# Nanobody design against an MTH1187 family thiamine-binding protein

Target, an MTH1187 family thiamine-binding protein from a Gemmatimonadota bacterium: MLFNVTMIPIGAGDNLTEPIAAVVRRIADSGLSYQLTGTSTLIEGEWREVMPLLEACVNELAERHPRVYASITIDHHPGKTDRIREAVQNVEEALGREVRTEP

Starting nanobody, numbered sequentially along its chain: QVQLQESGGGLEQPGGSLRLSCATSGVTGTINAMGWYRQAPGKQRELVATFAKNGNKNYADFVEGRFTISRDNAKNTVYLQMNGLRPEDTAVYYCHALIFDYDEARYYDYWGQGTQVTVSS

Predicted complex (target, then binder):
Amino acid sequence: MLFNVTMIPIGAGDNLTEPIAAVVRRIADSGLSYQLTGTSTLIEGEWREVMPLLEACVNELAERHPRVYASITIDHHPGKTDRIREAVQNVEEALGREVRTEP
Amino acid sequence: QVQLQESGGGLEQPGGSLRLSCATSGVTGTINAMGWYRQAPGKQRELVATFAKNGNKNYADFVEGRFTISRDNAKNTVYLQMNGLRPEDTAVYYCHALIFDYDEARYYDYWGQGTQVTVSS
């Protein structure tokens, strides 16, 4: 399953660096395939692995913030893996050139 | 019960080296990552380095290439080679493990008791 996740701690003001870093650290430590984008995080994994990870992320933010808003979009395509890399490759093929995946 | 045992701390001179070790025991789930955090007096605990099960390593910016994390899979042990030590590296160093319990479908954080690293000025 491919998960597209946005988590926003409400009441954090403009200083989101620390909350975002904490969430990204948990995702990175999971060993699941992920990619941080400008507005969201892509995570590839099974429901049983990803949903408890997201719960842990929400709970960590809630320890320091009075409210957490999260949006989760799921694209389930049985039998497909490595979809984060494949999505970039499909765009590169459509454009006929490489695209930057990092700033 | 999951237990983390650190070793290898001590007193060193600036520019010197130390090697920290962290062995795990009692693990019944998957170790997703192991890593090192540090806490200086009056400061919050901060990340030093992590080693994820997928092979990815991450270092804090202040490491500046001086420290290297490695893992011995056969021993469930992670190491931190610390070179070019500075007085600012003085802290208690904690081993950390992130473990996914597949039966409960839950992630657990485990911490060691810490090992003191002191770099004289």
């Amino acid at each position: 399953m491919l998960f597209n996740v946005t988590m926003i701690p409400i009441g954090a003001g403009d200083n989101l660096t620390e909350p975002i870093a904490a969430v990204v650290r948990r995702i990175a430590d999971s060993g699941l395939s992920y990619q941080l984008t400008g507005t969201s995080t892509l995570i590839e994994g099974e429901w049983r692995e990803v949903m408890p990870l997201l719960e842990a992320c929400v709970n960590e933010l809630a320890e320091r913030h009075p409210r957490v808003y999260a949006s989760i979009t799921i694209d389930h395509h049985p039998g497909k893996t490595d979809r984060i890399r494949e999505a970039v490759q499909n765009v590169e093929e459509a454009l006929g050139r490489e695209v930057r995946t990092e700033p | 019960q999951v237990q983390l045992q650190e070793s290898g701390g001590g007193l060193e001179q600036p520019g010197g080296s130390l090697r920290l070790s962290c062995a795990t025991s009692g693990v019944t789930g998957t170790i997703n990552a192991m890593g090192w955090y540090r806490q200086a007096p009056g400061k919050q605990r901060e990340l030093v380095a992590t080693f994820a099960k997928n092979g990815n390593k991450n270092y804090a910016d202040f490491v500046e290439g001086r420290f290297t994390i490695s893992r011995d899979n056969a021993k469930n042990t992670v190491y931190l080679q610390m070179n070019g030590l500075r007085p600012e590296d003085t802290a208690v160093y904690y081993c950390h493990a992130l473990i996914f319990d597949y039966d409960e479908a839950r992630y657990y954080d485990y911490w060691g008791q810490g090992t003191q690293v002191t770099v004289s000025s």

The structures and binding effects below may be plausible, but all are computed and none is measured.

## Around the target's D29 and S30

The first mutant is A33G in the binder's CDR1, where the alanine rests against the target's D29. The replacement is predicted to weaken binding. G33 makes a backbone-to-backbone hydrogen bond with D29, and the binder's L98 reaches the target's S30. These gains probably cannot offset the lost methyl group and a more flexible backbone.

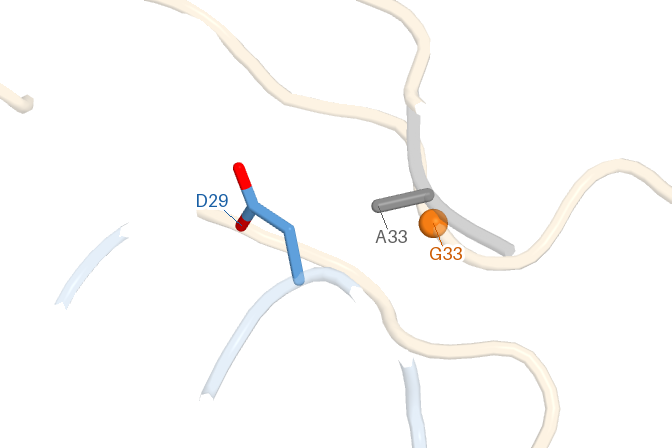
A33G beside the target's D29, with the old side chain in gray, the new one in orange and target residues in blue. Dashes in these pictures mark polar contacts in a single prediction; the description keeps to bonds found in a majority of the models.

Again from the starting design, N32H in CDR1 is paired with A105D in CDR3. N32 lies against the target's S30 and hydrogen-bonds to its backbone, while A105 only grazes the target's R48 and P52. The pair is expected to hurt.

H32 keeps the backbone bond and reaches the target's L32 and E49, and new salt bridges join the binder's D105 and K53 to the target's R48 and E49, respectively. However, the binder's A33 and K53 lose their packing on the target's D29 and G31. The new polar contacts may not repay that loss, though neither replacement can be singled out.

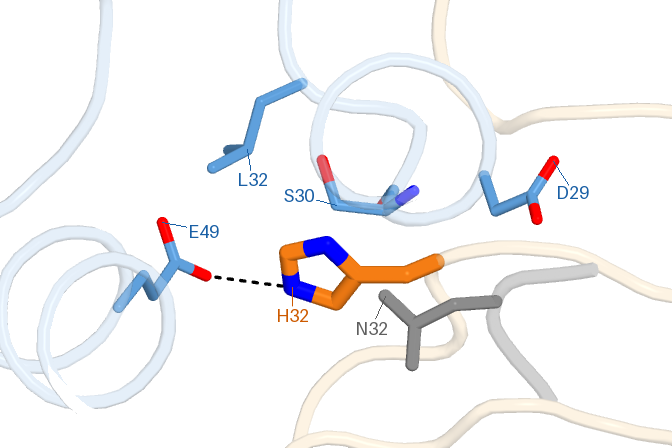
N32H with the target's D29, S30, L32 and E49.

L98E changes a CDR3 leucine that sits against the target's D29. Binding is predicted to weaken sharply, and no reliable bound arrangement emerges. A likely cause is the placement of one carboxylate next to another, where a nonpolar side chain used to be.

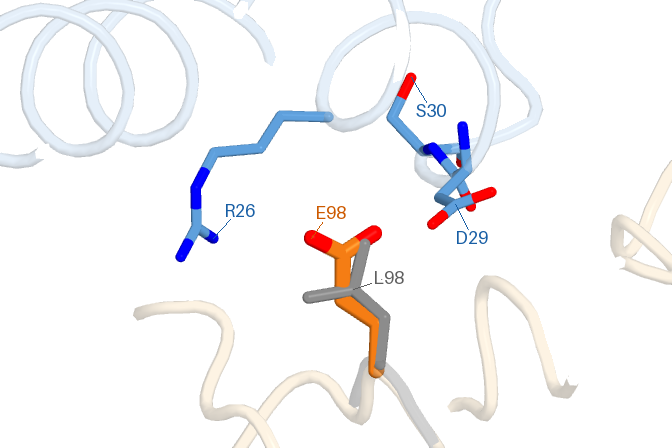
L98E overlaid on the starting pose, with the target's R26, D29 and S30.

## CDR3 and the target's R48

The next mutant combines A33S, at the alanine touching the target's D29, with Y102D, at a CDR3 tyrosine whose backbone hydrogen-bonds to the target's R48. This is predicted to boost binding, so the mutant becomes the current lead.

Both contacts survive, and the binder's F100 and Y107 gain packing on the target's R48 and E49, respectively. Serine is small enough to fit beside D29, and aspartate should suit the positive charge of R48, but their separate contributions are unknown.

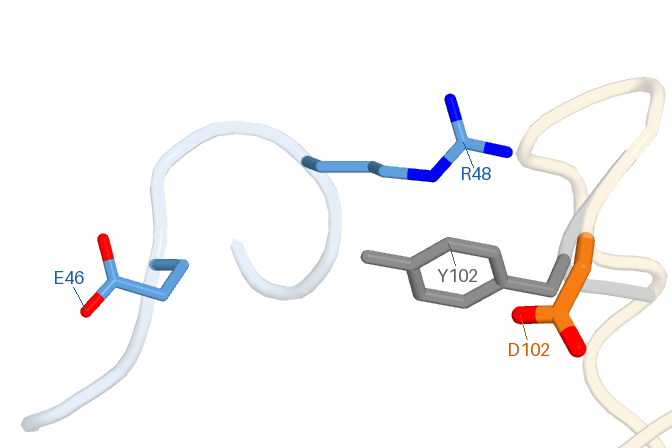
Y102D with the target's E46 and R48.

D103G removes a binder side chain that only brushes the target's R48. Predicted binding is essentially unchanged, and the current lead stays. Glycine is just as marginal a contact, and the binder's Y107 loses its packing on the target's E49. The aspartate apparently contributes little.

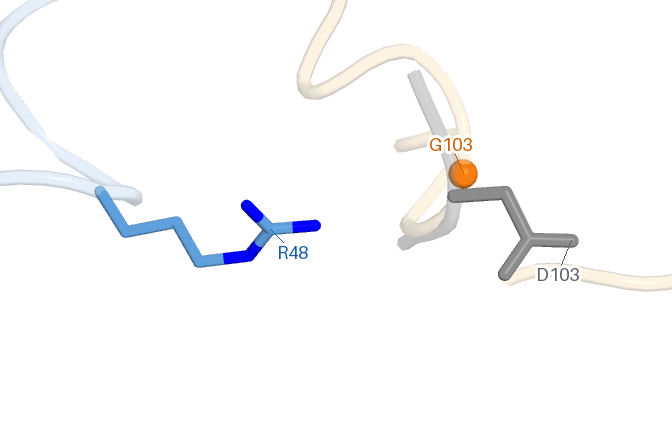
D103G near the target's R48.

L98H and A105Q come together, at binder positions that in the current lead lean on the target's D29 and R48, respectively. They are expected to hurt badly, and the complex has no dependable pose. A polar histidine may be a poor substitute for leucine, but the glutamine could also be responsible.

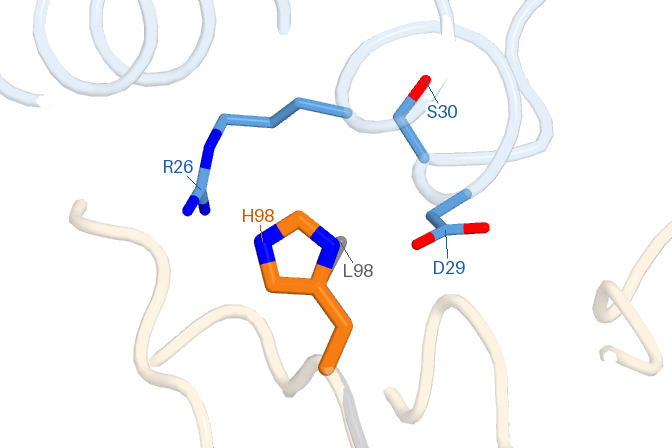
L98H overlaid on the current lead's pose, with the target's R26, D29 and S30.

Another mutant carries D102L and D109S in CDR3. The backbone of D102 bonds to the target's R48, and D109 forms a salt bridge with the target's R26. The pair is predicted to diminish binding greatly, leaving no trustworthy pose. Removing two acids that face arginines plausibly spoils the charge match, although one removal may matter far more than the other.

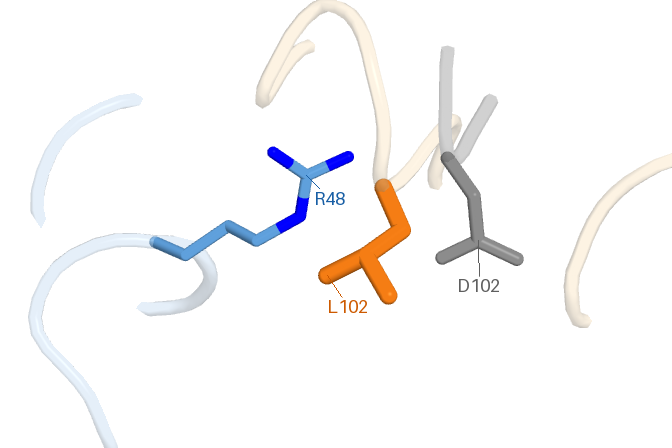
D102L overlaid on the current lead's pose, with the target's R48.

D103N, at the binder's glancing contact with the target's R48, is then combined with Y107W. The binder's Y107 covers the target's E49, P52 and L53 and hydrogen-bonds to the E49 backbone. The mutant is expected neither to help nor to hurt, and it is not kept.

N103 remains peripheral. W107 retains the hydrogen bond and the P52 and L53 contacts, and packs on S30 instead of E49. The binder's F100 shifts from P52 to E49, and its D102 gains a salt bridge to R48. This patch seems to accept either large aromatic residue.

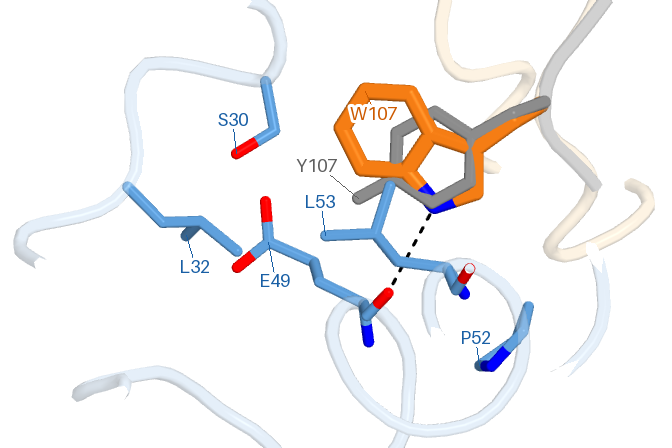
Y107W with the target's S30, L32, E49, P52 and L53.

## CDR2 and the target's R26 to G31 stretch

In CDR2, K53V replaces a lysine lying against the target's G31. It is predicted to weaken binding severely. Valine hardly reaches the target's S30 and G31, and the binder's Y107 loses its packing on E49. Lysine's length or charge may matter near this acidic target residue, but such small contact changes do not fully explain the drop.

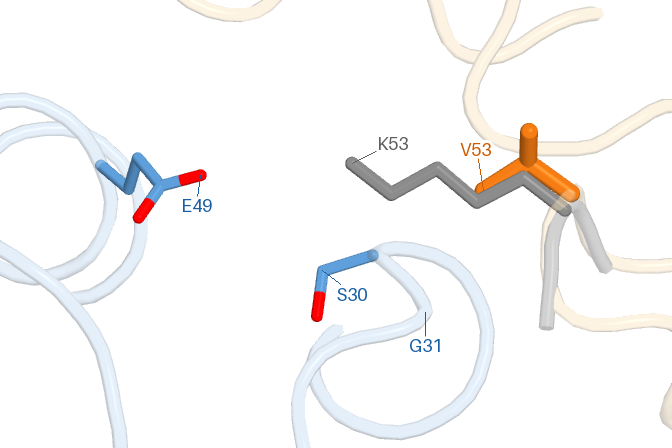
K53V with the target's S30, G31 and E49.

L98Y returns to the binder leucine that packs against the target's D29. This replacement is predicted to strengthen binding and is carried forward into the current lead. Tyrosine covers both D29 and S30, although the binder's Y107 gives up its packing on E49. A broad, uncharged ring probably fills this site better than leucine does.

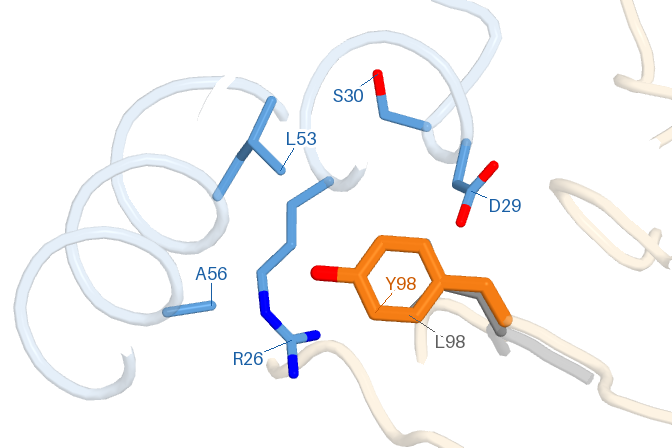
L98Y with the target's R26, D29, S30, L53 and A56.

Y98K then swaps that ring, which spans the target's D29 and S30, for a lysine. A large loss of binding is predicted, with no convincing pose. Lysine might look like a natural partner for D29, but both charges have now fared poorly here. The site seems to depend on packing and to penalize a buried charge.

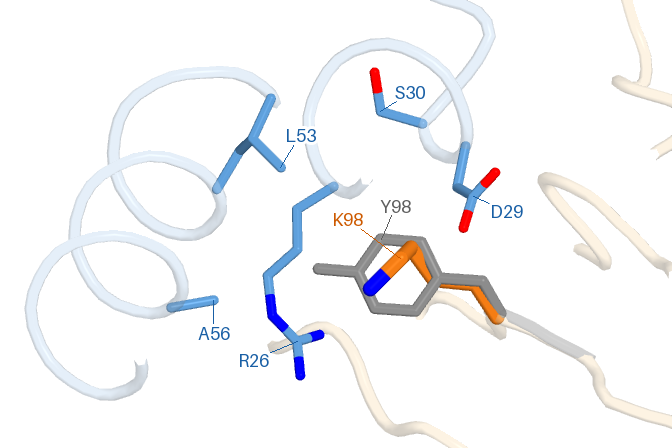
Y98K overlaid on the current lead's pose, with the target's R26, D29, S30, L53 and A56.

## CDR1, CDR2 and the CDR3 tip

A105L enlarges a binder residue that now just skims the target's P52. It is predicted to leave binding about where it is, so alanine stays. Leucine packs on the target's R48 while the binder's F100 loses its own contact there, which may amount to an even trade.

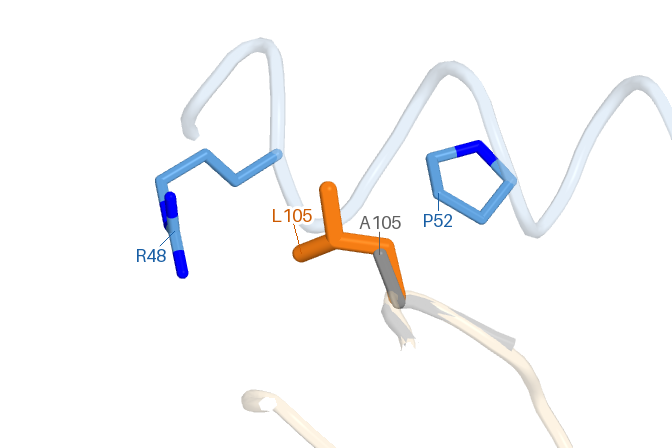
A105L with the target's R48 and P52.

With S33R, the binder serine nestled against the target's D29 becomes an arginine. This is expected to hurt a great deal, and no credible pose results. Although arginine could pair with D29, it is probably too bulky for a spot that suits alanine and serine, and the target's nearby R25 may repel it.

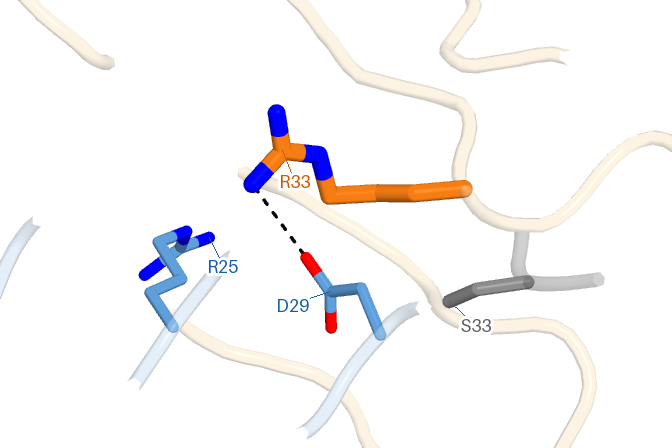
S33R overlaid on the current lead's pose, with the target's R25 and D29.

A105L is tried again, this time with I31V in CDR1. The binder's A105 scarcely meets the target's P52, and its I31 has no consistent target contact. Together they are predicted to boost binding, and both join the current lead.

L105 again packs on the target's R48. The binder's F100 moves from R48 to E49, and its K53 loosens from the target's G31. Since A105L alone is neutral, I31V appears to matter, either by itself or together with the leucine. V31 makes no steady contact either, so the contacts do not explain the gain, and an effect on loop shape is only a guess.

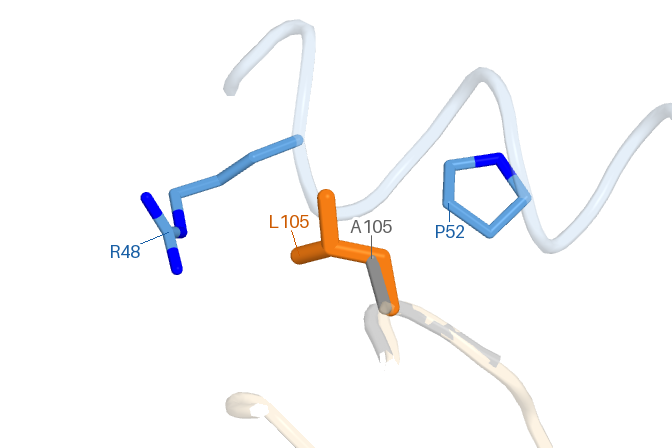
A105L, made alongside I31V, with the target's R48 and P52.

D102S changes a binder aspartate that now holds the target's R48 through both a backbone hydrogen bond and a salt bridge. Little change in binding is expected, and the aspartate is retained. Serine loses the salt bridge but keeps the backbone bond, which suggests that the charge is dispensable in this design.

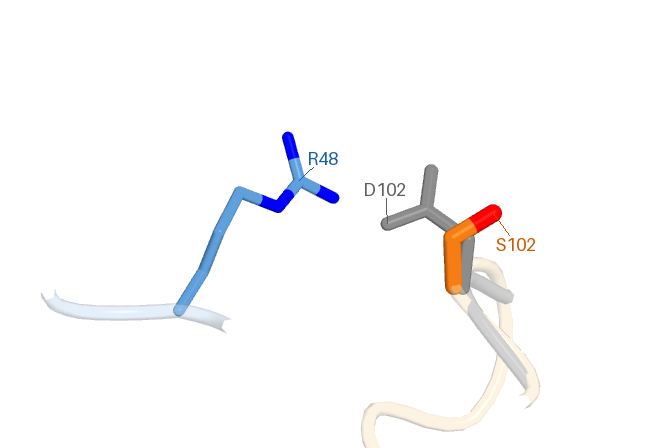
D102S beside the target's R48.

K53Y and F100Y are made together. The binder's K53 now sits at the fringe of the target's S30 and G31, while its F100 packs on E49 and P52. The mutant is predicted to diminish binding drastically, and its pose cannot be placed with confidence. Losing the lysine would fit the K53V result, but a hydroxyl added to the packed F100 ring could also be costly.

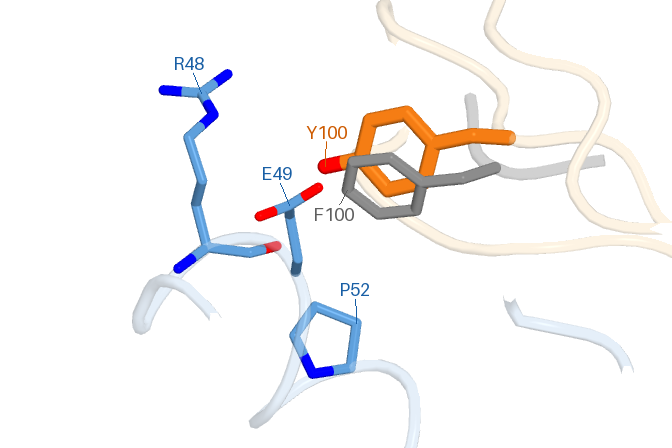
F100Y overlaid on the current lead's pose, with the target's R48, E49 and P52.

## The whole interface

The best design carries I31V, A33S, L98Y, Y102D and A105L: QVQLQESGGGLEQPGGSLRLSCATSGVTGTVNSMGWYRQAPGKQRELVATFAKNGNKNYADFVEGRFTISRDNAKNTVYLQMNGLRPEDTAVYYCHAYIFDDDELRYYDYWGQGTQVTVSS

It is predicted to bind far more strongly than the starting nanobody, and its modelled interface is moderately confident. In that model, the binder's S33 also hydrogen-bonds to the target's D29, and its Y98 to the target's R26.

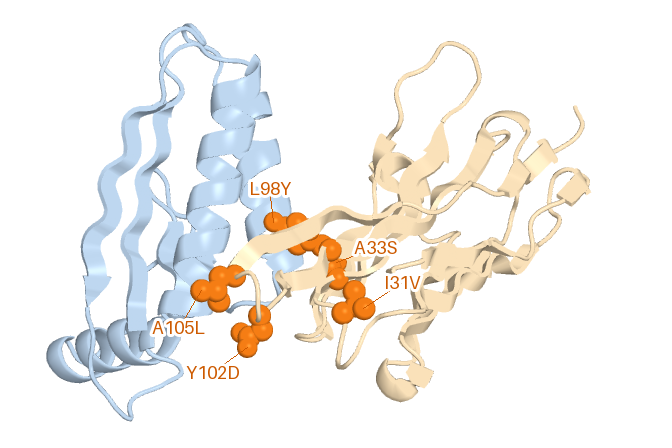
The final complex, with the target in pale blue, the binder in pale orange and side chains that differ from the start as orange spheres.

Around the target's D29 and S30, the predictions favor close packing by uncharged side chains. That means a small residue such as serine at binder position 33 and a tyrosine at 98. The binder's N32 and N54 add hydrogen bonds to the backbone of the target's S30 and G31, and its D109 pairs with R26.

Along the target's R48 to L53 stretch, the favored binder has phenylalanine at 100, a large aromatic at 107 and a backbone hydrogen bond from 102, where aspartate and serine both serve. Positions 103 and 105 look more forgiving, with leucine at 105 favored in the company of V31.

The predictions argue against glycine or arginine at binder position 33, a charge at 98, giving up K53, and removing the acids at 102 and 109 together. On this target, an extra hydrogen bond or salt bridge does not by itself bring better predicted binding, especially when it comes at the cost of packing.